User: The target is a transcription regulator PadR N-terminal domain-containing protein from a Candidatus Bathyarchaeota archaeon.

Target sequence: MRRRFARSFMDLLILRMLRREALWGYRMMSLLRTRYGIRVGPPVIYPLLGSMEADGLVESEEVHEGRRRRRVYRATQRGLELVECFESVLSELLRDSI

Starting antibody Fv, numbered sequentially along each chain: VH: DVQLQESGPGLVKPSQSLSLTCSVTGYSITSMAFWNWIRQFPGNKLEWMGYIDNVEIKRYNPSLKNRVSITRDTSKNQFFLKLNSVTAEDTARYYCTRTLGKYRYWGQGTLVTVSA VL: DIVMTQSQKFMSTSVGDRVSITCKASQNVLIFVAWYQQKPGQSPKLLIYSISKRNTGVPDRFTGSGSGTDFTLTINNMKSEDLADYFCQQPDSKHYTFGAGTKLELK

Here is the predicted structure of the unmutated complex.
């Protein structure tokens, strides 16, 4: 049940995290686990991030720290509007369920 | 409340660079947001010029052919527009704006005339 | 680039009328359409975002609709303070674009 629910809302959860700060994949996986109890690994999250970037919901930049490379993700204006839309729908659903 | 105020010279000669400052109050430019420059030509056409975000990622309108540069100074809570090699076609009202999803704030705008 | 086209540059109207301003995108923009109002001497003001959501303080006589590539801003019971320029806008992740604007004028 939680796994099926998580896949339906994964874009929302990622965009809500990126609304606060730019993040890399490992940090996102950690926050999904610690905040939402959702365990996802690189084979799930990186294809999703790629799809979200192709849809214009996130953007990324490669950052070099000496020999290390990592890809940092940020929500776009479209991504922010999408999460606001989802939050509006969820708020209406919660109000209606008394 | 977030407020934005544009400042800079109102008259620029052709072939020179246009430089503008946006002074921001009520919100740190290091907090999550997009800090934009948008101009409005005579005849009311609006053109997005580019943004700098809270982590200094920059995006520019490709139509400006690399003439545009946007920078910031976090100690003054300001961001800047530089437009190189101006012509009379760059005469417009220049706005600085903040966007963060549904939250969209505009400065008052400053008129810049490019004339010999 | 995504081009936003407002085919009518001017529209003549009267107080009390129902006015519809159209905007066409050159490709599917999903839900990512905004409408701005600009009165003389003022900066643009956000009216509608995400096709149909009113910004805070916007009267309910302003409604947004549409899908895909075709979008409409409707003003029901037009008032004299609604005489302004209206712009549609899309916030592509790479490049924000605006329509050329539609000016509402009295008949």
């Amino acid at each position: 049940m939680r796994r099926r629910f998580a896949r339906s809302f994964m874009d929302l959860l990622i965009l809500r995290m990126l609304r606060r700060e730019a993040l890399w994949g490992y940090r996102m996986m950690s926050l999904l686990r610690t905040r939402y109890g959702i365990r996802v690994g690189p084979p799930v999250i990186y294809p999703l991030l790629g799809s979200m970037e192709a849809d214009g919901l996130v953007e990324s930049e490669e950052v070099h720290e000496g020999r290390r490379r990592r890809r940092v993700y940020r929500a776009t204006q479209r991504g922010l509007e999408l999460v606001e839309c989802f939050e509006s729908v969820l708020s209406e659903l919660l109000r209606d369920s008394i | 409340d977030v407020q934005l105020q544009e400042s800079g010279p109102g008259l620029v000669k052709p072939s020179q660079s246009l430089s503008l400052t946006c002074s921001v109050t009520g919100y740190s430019i290091t907090s999550m947001a997009f800090w934009n420059w948008i101009r409005q030509f005579p005849g009311n056409k609006l053109e997005w010029m580019g943004y700098i975000d809270n982590v200094e990622i920059k995006r520019y309108n490709p139509s400006l052919k690399n003439r545009v540069s946007i920078t910031r100074d976090t100690s003054k809570n300001q961001f800047f527009l530089k437009l190189n090699s101006v012509t009379a076609e760059d005469t417009a009202r220049y706005y600085c704006t903040r966007t963060l999803g549904k939250y969209r704030y505009w400065g008052q705008g400053t008129l810049v005339t490019v004339s010999a | 680039d995504i081009v936003m086209t407002q085919s009518q540059k001017f529209m003549s109207t009267s107080v009390g009328d129902r006015v519809s301003i159209t905007c066409k995108a050159s490709q599917n923009v999903l839900i990512f359409v905004a409408w701005y109002q600009q009165k003389p001497g003022q900066s643009p003001k956000l009216l509608i975002y995400s096709i149909s959501k009113r910004n805070t303080g916007v009267p309910d006589r302003f409604t947004g609709s549409g899908s895909g590539t075709d979008f409409t801003l409707t003003i029901n019971n037009m008032k004299s303070e609604d005489l302004a320029d209206y712009f549609c806008q899309q916030p592509d992740s790479k490049h924000y674009t605006f329509g050329a604007g539609t000016k509402l004028e009295l008949k």

Model: All structures and outcomes here are computed predictions, with no measured affinities behind them.

User: What happens with heavy-chain tyrosine 51 to valine? The tyrosine hydrogen-bonds to target Glu59 and Arg74.

Model: Computed binding goes down, and no reliable pose emerges. Valine lacks both the ring and the hydroxyl, so lost reach or packing may be responsible.

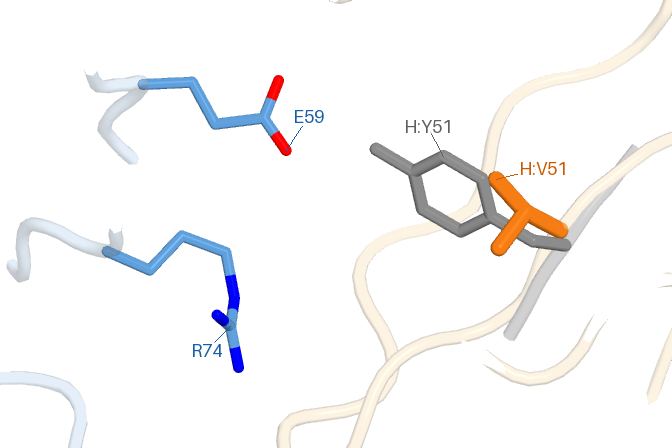
Heavy-chain tyrosine 51 to valine beside Glu59 and Arg74, with the old side chain gray, the new one orange and target residues blue. The close-ups each come from a single predicted structure, whose polar contacts are dashed; the description keeps to bonds found in a majority of the models.

User: How about light-chain isoleucine 31 to phenylalanine, proline 91 to threonine and aspartate 92 to phenylalanine together? The old residues rest against target Cys85, rest against target Gln77 and graze target Arg78, respectively.

Model: Computed binding goes up sharply, making this candidate the baseline. Phe31 covers target Glu81, Leu82 and Cys85, Thr91 hydrogen-bonds to target Glu81, and Phe92 lies against target Arg78, adding a backbone hydrogen bond. Heavy-chain Met32 and Phe34 also gain contacts, while heavy-chain Tyr51 loses its hydrogen bonds and Ile57 leaves target Arg74. Fuller coverage of the target helix probably helps, but no single substitution can take the credit.

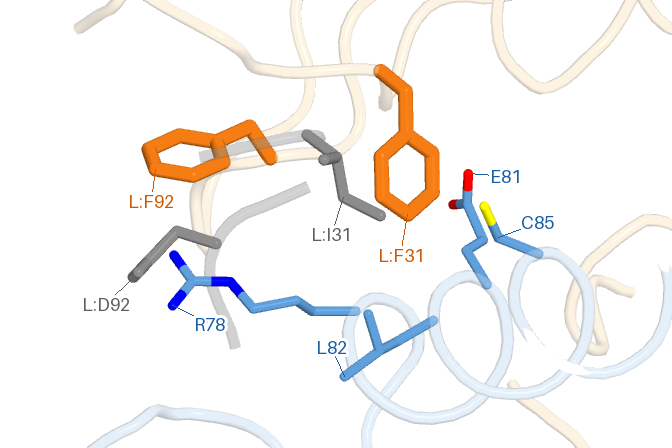
Light-chain isoleucine 31 to phenylalanine and aspartate 92 to phenylalanine, with target Arg78, Glu81, Leu82 and Cys85.

User: Suppose we combine heavy-chain leucine 100 to glutamate, heavy-chain glycine 101 to arginine and light-chain phenylalanine 31 to histidine. Leu100 touches target Leu80, Gly101's backbone hydrogen-bonds to target Gln77, and Phe31 covers that helical patch.

Model: This is computed to be strongly unfavorable, with no dependable pose. Charge beside a leucine, bulk replacing glycine and a more polar ring could each contribute.

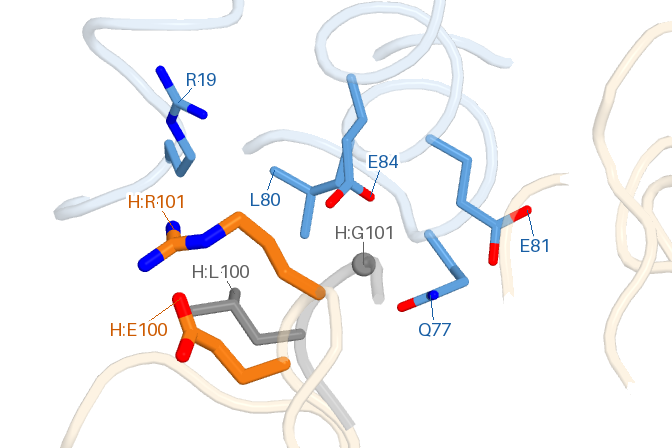
Heavy-chain glycine 101 to arginine and leucine 100 to glutamate, near target Gln77, Leu80 and Glu81.

User: And just light-chain phenylalanine 31 to tyrosine, where the ring meets target Glu81, Leu82 and Cys85?

Model: The substitution is computed to be unfavorable. Tyr31 keeps target Leu82 and Cys85 but loses Glu81, although light-chain Thr91 picks up target Gln77. The hydroxyl may shift the ring from its preferred seat.

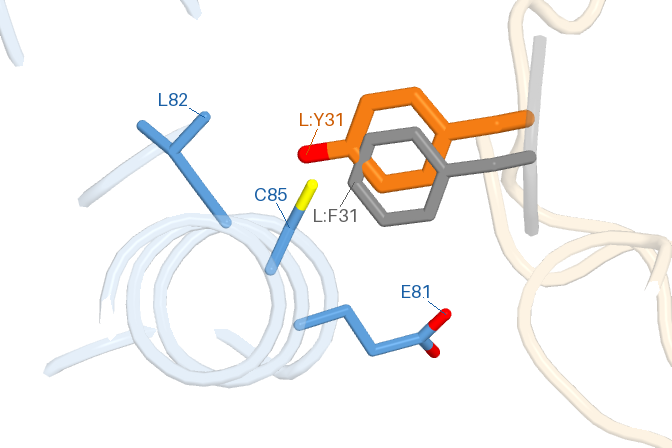
Light-chain phenylalanine 31 to tyrosine, with target Glu81, Leu82 and Cys85.

User: Heavy-chain Met32, in CDR-H1, touches target Arg19, Arg74 and Ala75. What does methionine 32 to valine do?

Model: Computed binding goes down. Val32 meets target Arg19, Arg20 and Glu21 instead. It seems too short to reach the strand as methionine does, even though heavy-chain Ile57 regains target Arg74.

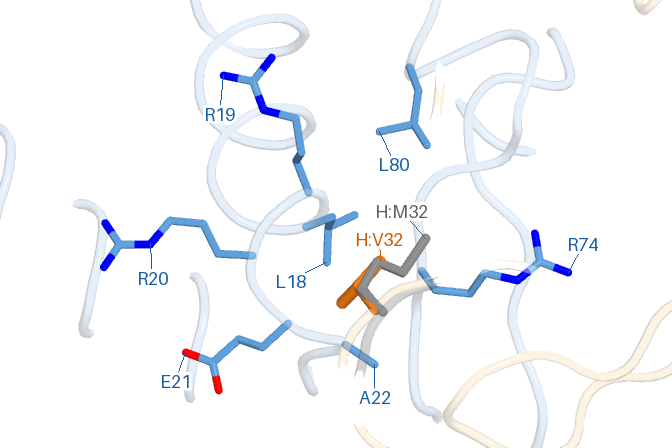
Heavy-chain methionine 32 to valine, near target Arg19, Arg20, Glu21 and Arg74.

User: Consider heavy-chain methionine 32 to phenylalanine, heavy-chain arginine 104 to lysine and light-chain phenylalanine 31 to tyrosine. Met32 and Phe31 start with those same contacts, and Arg104 forms a salt bridge with target Glu81.

Model: Computed binding goes down steeply, and the pose is uncertain. Tyr31 is already unfavorable alone. A rigid ring at 32 or lysine's shorter reach may add to the loss.

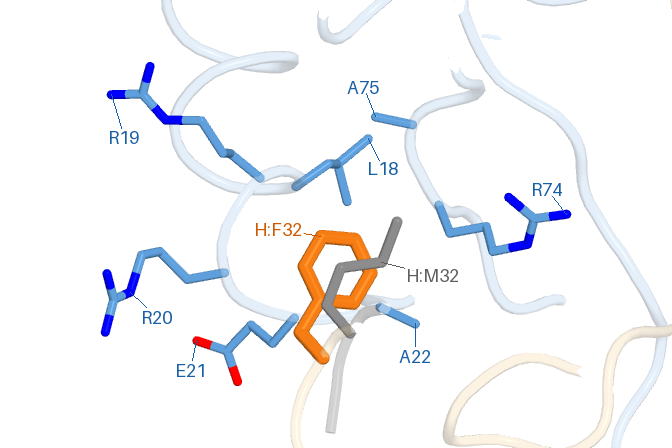
Heavy-chain methionine 32 to phenylalanine, near target Arg19, Arg74 and Ala75.

User: What about heavy-chain glycine 101 to histidine, with light-chain phenylalanine 31 to leucine and phenylalanine 32 to lysine? Gly101 bonds to target Gln77, Phe31 covers its patch, and Phe32 leans on target Arg78 and Glu81.

Model: The combination is computed to be highly unfavorable and yields no convincing pose. Losing two rings, placing positive charge near target Arg78 and crowding the glycine site are all plausible causes.

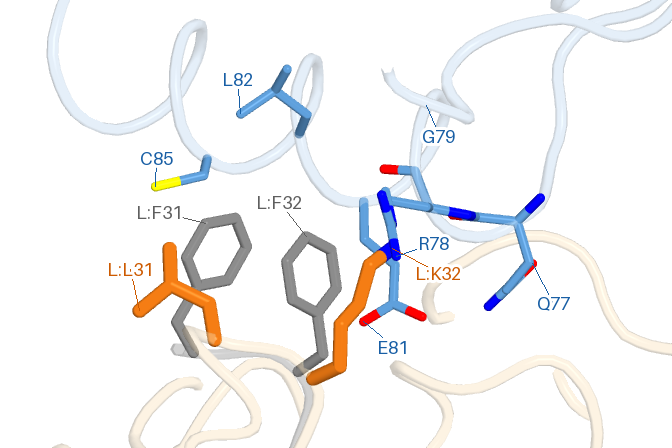
Light-chain phenylalanine 32 to lysine and phenylalanine 31 to leucine, overlaid on the baseline pose near target Arg78, Glu81, Leu82 and Cys85.

User: Another candidate has heavy-chain aspartate 53 to arginine, heavy-chain glycine 101 to alanine and light-chain phenylalanine 92 to leucine. Asp53 salt-bridges to target Arg74, Gly101 bonds to target Gln77, and Phe92 holds target Arg78. How does it fare?

Model: Computed binding goes down greatly, without a trustworthy pose. Arg53 might repel target Arg74, but its effect cannot be separated from the other substitutions.

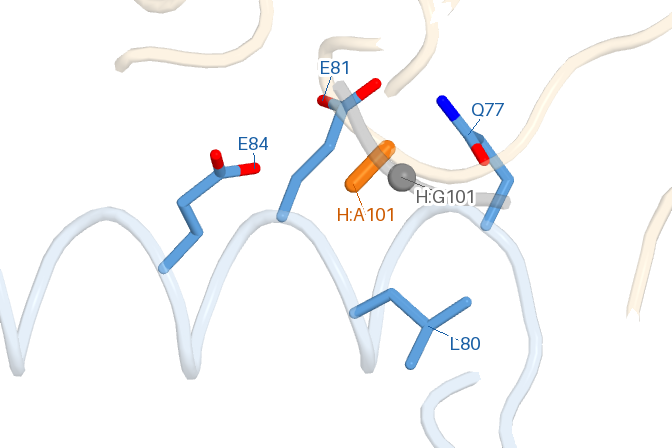
Heavy-chain glycine 101 to alanine, near target Gln77, Leu80, Glu81 and Glu84.

User: What about heavy-chain leucine 100 to proline alone, at the contact with target Leu80?

Model: It is computed to be very unfavorable, and the antibody finds no clear placement. Proline may both sacrifice nonpolar contact and distort CDR-H3, whose next two residues bond to the target through their backbone.

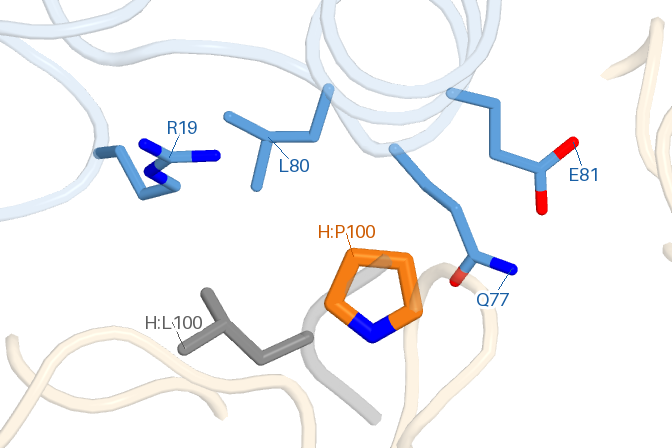
Heavy-chain leucine 100 to proline, near target Arg19, Gln77 and Leu80.

User: Light-chain Phe32 lies against target Arg78 and Glu81. How does phenylalanine 32 to glutamine compare?

Model: Computed binding goes down. Gln32 still touches target Arg78 and hydrogen-bonds to Glu81, while heavy-chain Met32 loses target Arg19. The new bond apparently cannot replace a broad ring against these long side chains.

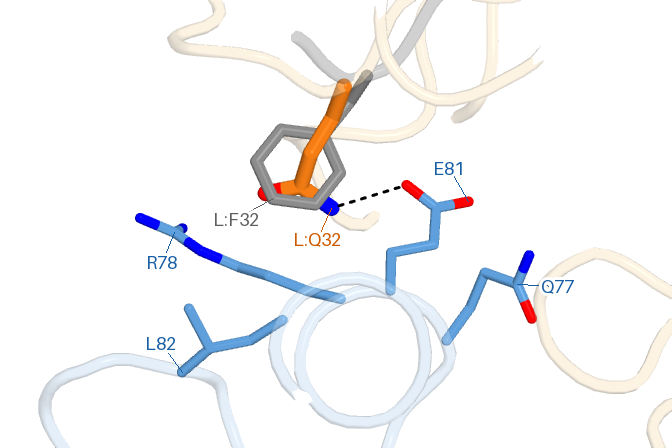
Light-chain phenylalanine 32 to glutamine, near target Arg78 and Glu81.

User: And light-chain leucine 30 to aspartate? This CDR-L1 leucine has no consistent target contact.

Model: That is computed to be favorable, and the candidate becomes the baseline. Asp30 makes no consistent contact either, though heavy-chain Ile57 returns to target Arg74. The contacts do not really explain the gain.

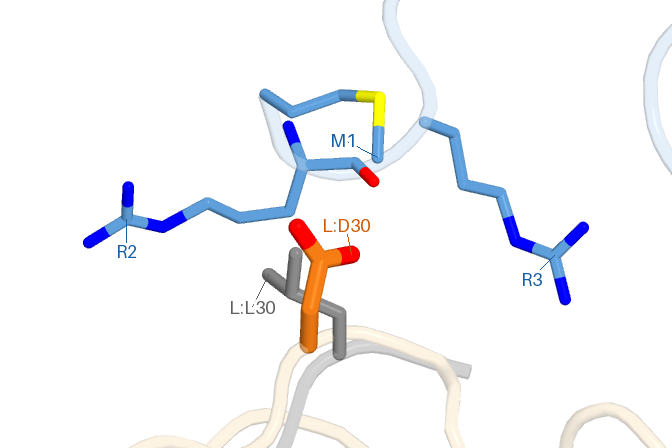
Light-chain leucine 30 to aspartate, with target Met1, Arg2 and Arg3.

User: Heavy-chain Phe34 spans target Arg74, Thr76 and Gln77. What follows from phenylalanine 34 to aspartate?

Model: Computed binding goes down markedly. Asp34 salt-bridges to target Arg74 but loses the ring's packing, and heavy-chain Asp53 ends up near the like-charged target Glu59. Aromatic coverage seems worth more here than another charge pair.

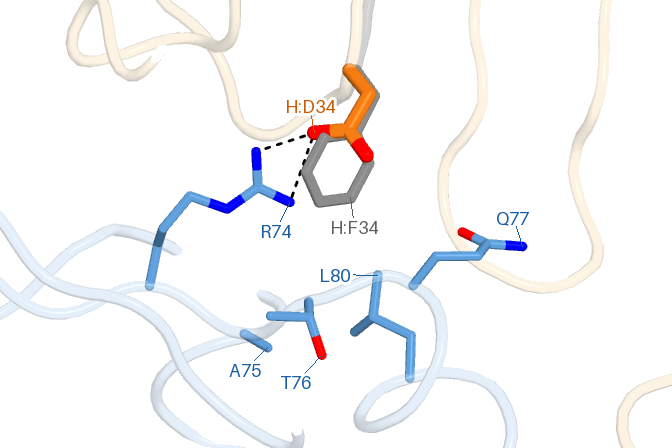
Heavy-chain phenylalanine 34 to aspartate, near target Arg74, Thr76 and Gln77.

User: What about heavy-chain lysine 102 to glycine? The lysine rests against target Glu84 and hydrogen-bonds to it through the backbone.

Model: The change is computed to be unfavorable. The backbone bond survives but the packing disappears, suggesting that the side chain contributes too. Glycine may also loosen the loop.

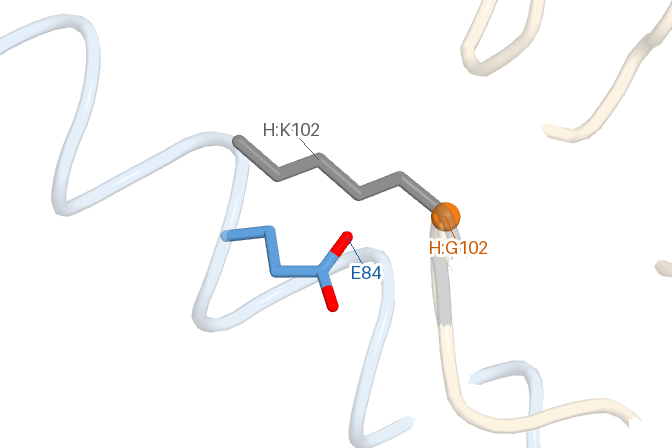
Heavy-chain lysine 102 to glycine, beside target Glu84.

User: Heavy-chain Val55 only brushes target Ala22. Does valine 55 to asparagine matter?

Model: Yes, computed binding goes down. Asn55 skims target Ala22 and Arg74, while heavy-chain Met32 and Phe34 both lose target Arg74. The cost may therefore be indirect, through disturbed packing around that arginine.

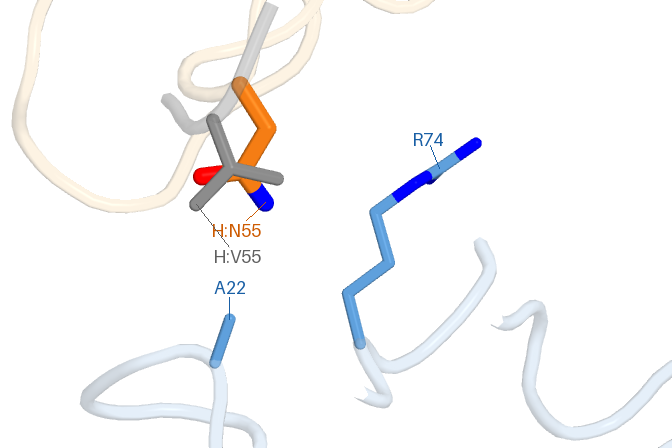
Heavy-chain valine 55 to asparagine, near target Ala22 and Arg74.

User: And heavy-chain aspartate 53 to threonine, where the aspartate packs against and salt-bridges to target Arg74?

Model: This is computed to be strongly unfavorable. Thr53 keeps the packing but loses the salt bridge. New hydrogen bonds, from heavy-chain Asn54 to target Arg74 and heavy-chain Tyr51 to target Glu59, apparently cannot replace the charge.

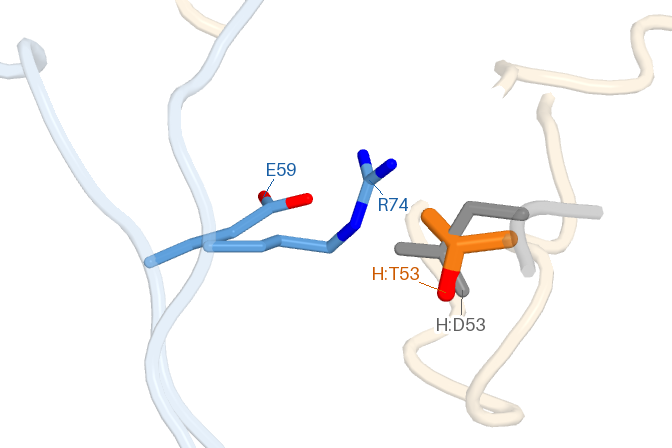
Heavy-chain aspartate 53 to threonine, near target Glu59 and Arg74.

User: What does heavy-chain aspartate 53 to glycine do to that same pairing with target Arg74?

Model: Computed binding again goes down sharply. Gly53 scarcely reaches target Arg74, although heavy-chain Ala33 and Asn54 now hydrogen-bond to it. Every replacement tried at 53 removes the negative charge, which points to the salt bridge as the important feature.

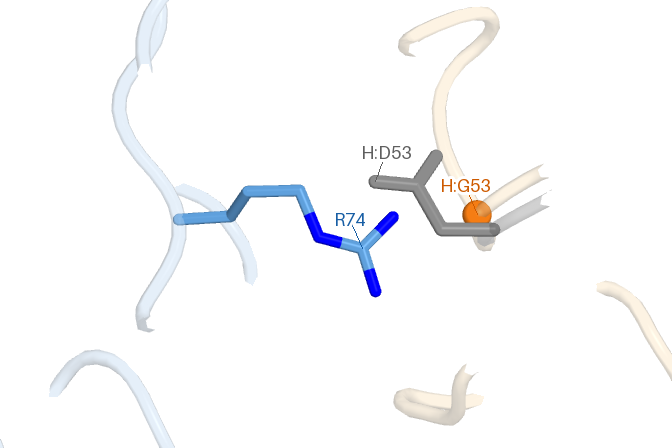
Heavy-chain aspartate 53 to glycine, beside target Arg74.

User: Which design is best overall?

Model: It carries four light-chain substitutions: leucine 30 to aspartate, isoleucine 31 to phenylalanine, proline 91 to threonine and aspartate 92 to phenylalanine. Its computed binding is far above the starting design's, with moderate confidence in the modelled interface.

Final sequence: VH: DVQLQESGPGLVKPSQSLSLTCSVTGYSITSMAFWNWIRQFPGNKLEWMGYIDNVEIKRYNPSLKNRVSITRDTSKNQFFLKLNSVTAEDTARYYCTRTLGKYRYWGQGTLVTVSA VL: DIVMTQSQKFMSTSVGDRVSITCKASQNVDFFVAWYQQKPGQSPKLLIYSISKRNTGVPDRFTGSGSGTDFTLTINNMKSEDLADYFCQQTFSKHYTFGAGTKLELK

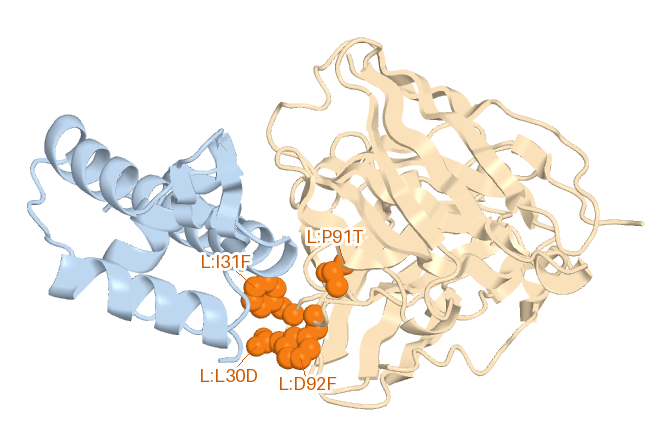
The whole final complex, with the target pale blue, the binder pale orange and side chains that differ from the start as orange spheres.

User: What does this target want from a binder?

Model: Around target Arg74, the predictions favor negative charge at heavy-chain 53, an aromatic ring at 34, a long flexible side chain at 32 and valine over asparagine at 55. They also prefer heavy-chain Tyr51 to valine, although its hydrogen bonds appear dispensable.

Along the target helix from Gln77 to Cys85, they favor phenylalanines at light-chain 31 and 32, heavy-chain Leu100 against target Leu80 and heavy-chain Lys102 against target Glu84. Light-chain Thr91 and Phe92 and heavy-chain Gly101 and Arg104 also contact this helix, but none is tested alone. Light-chain Asp30 is favored without a clear contact.

The predictions argue against trading these rings for polar groups, shortening heavy-chain 32 or 102, placing proline at heavy-chain 100 and removing the charge at heavy-chain 53.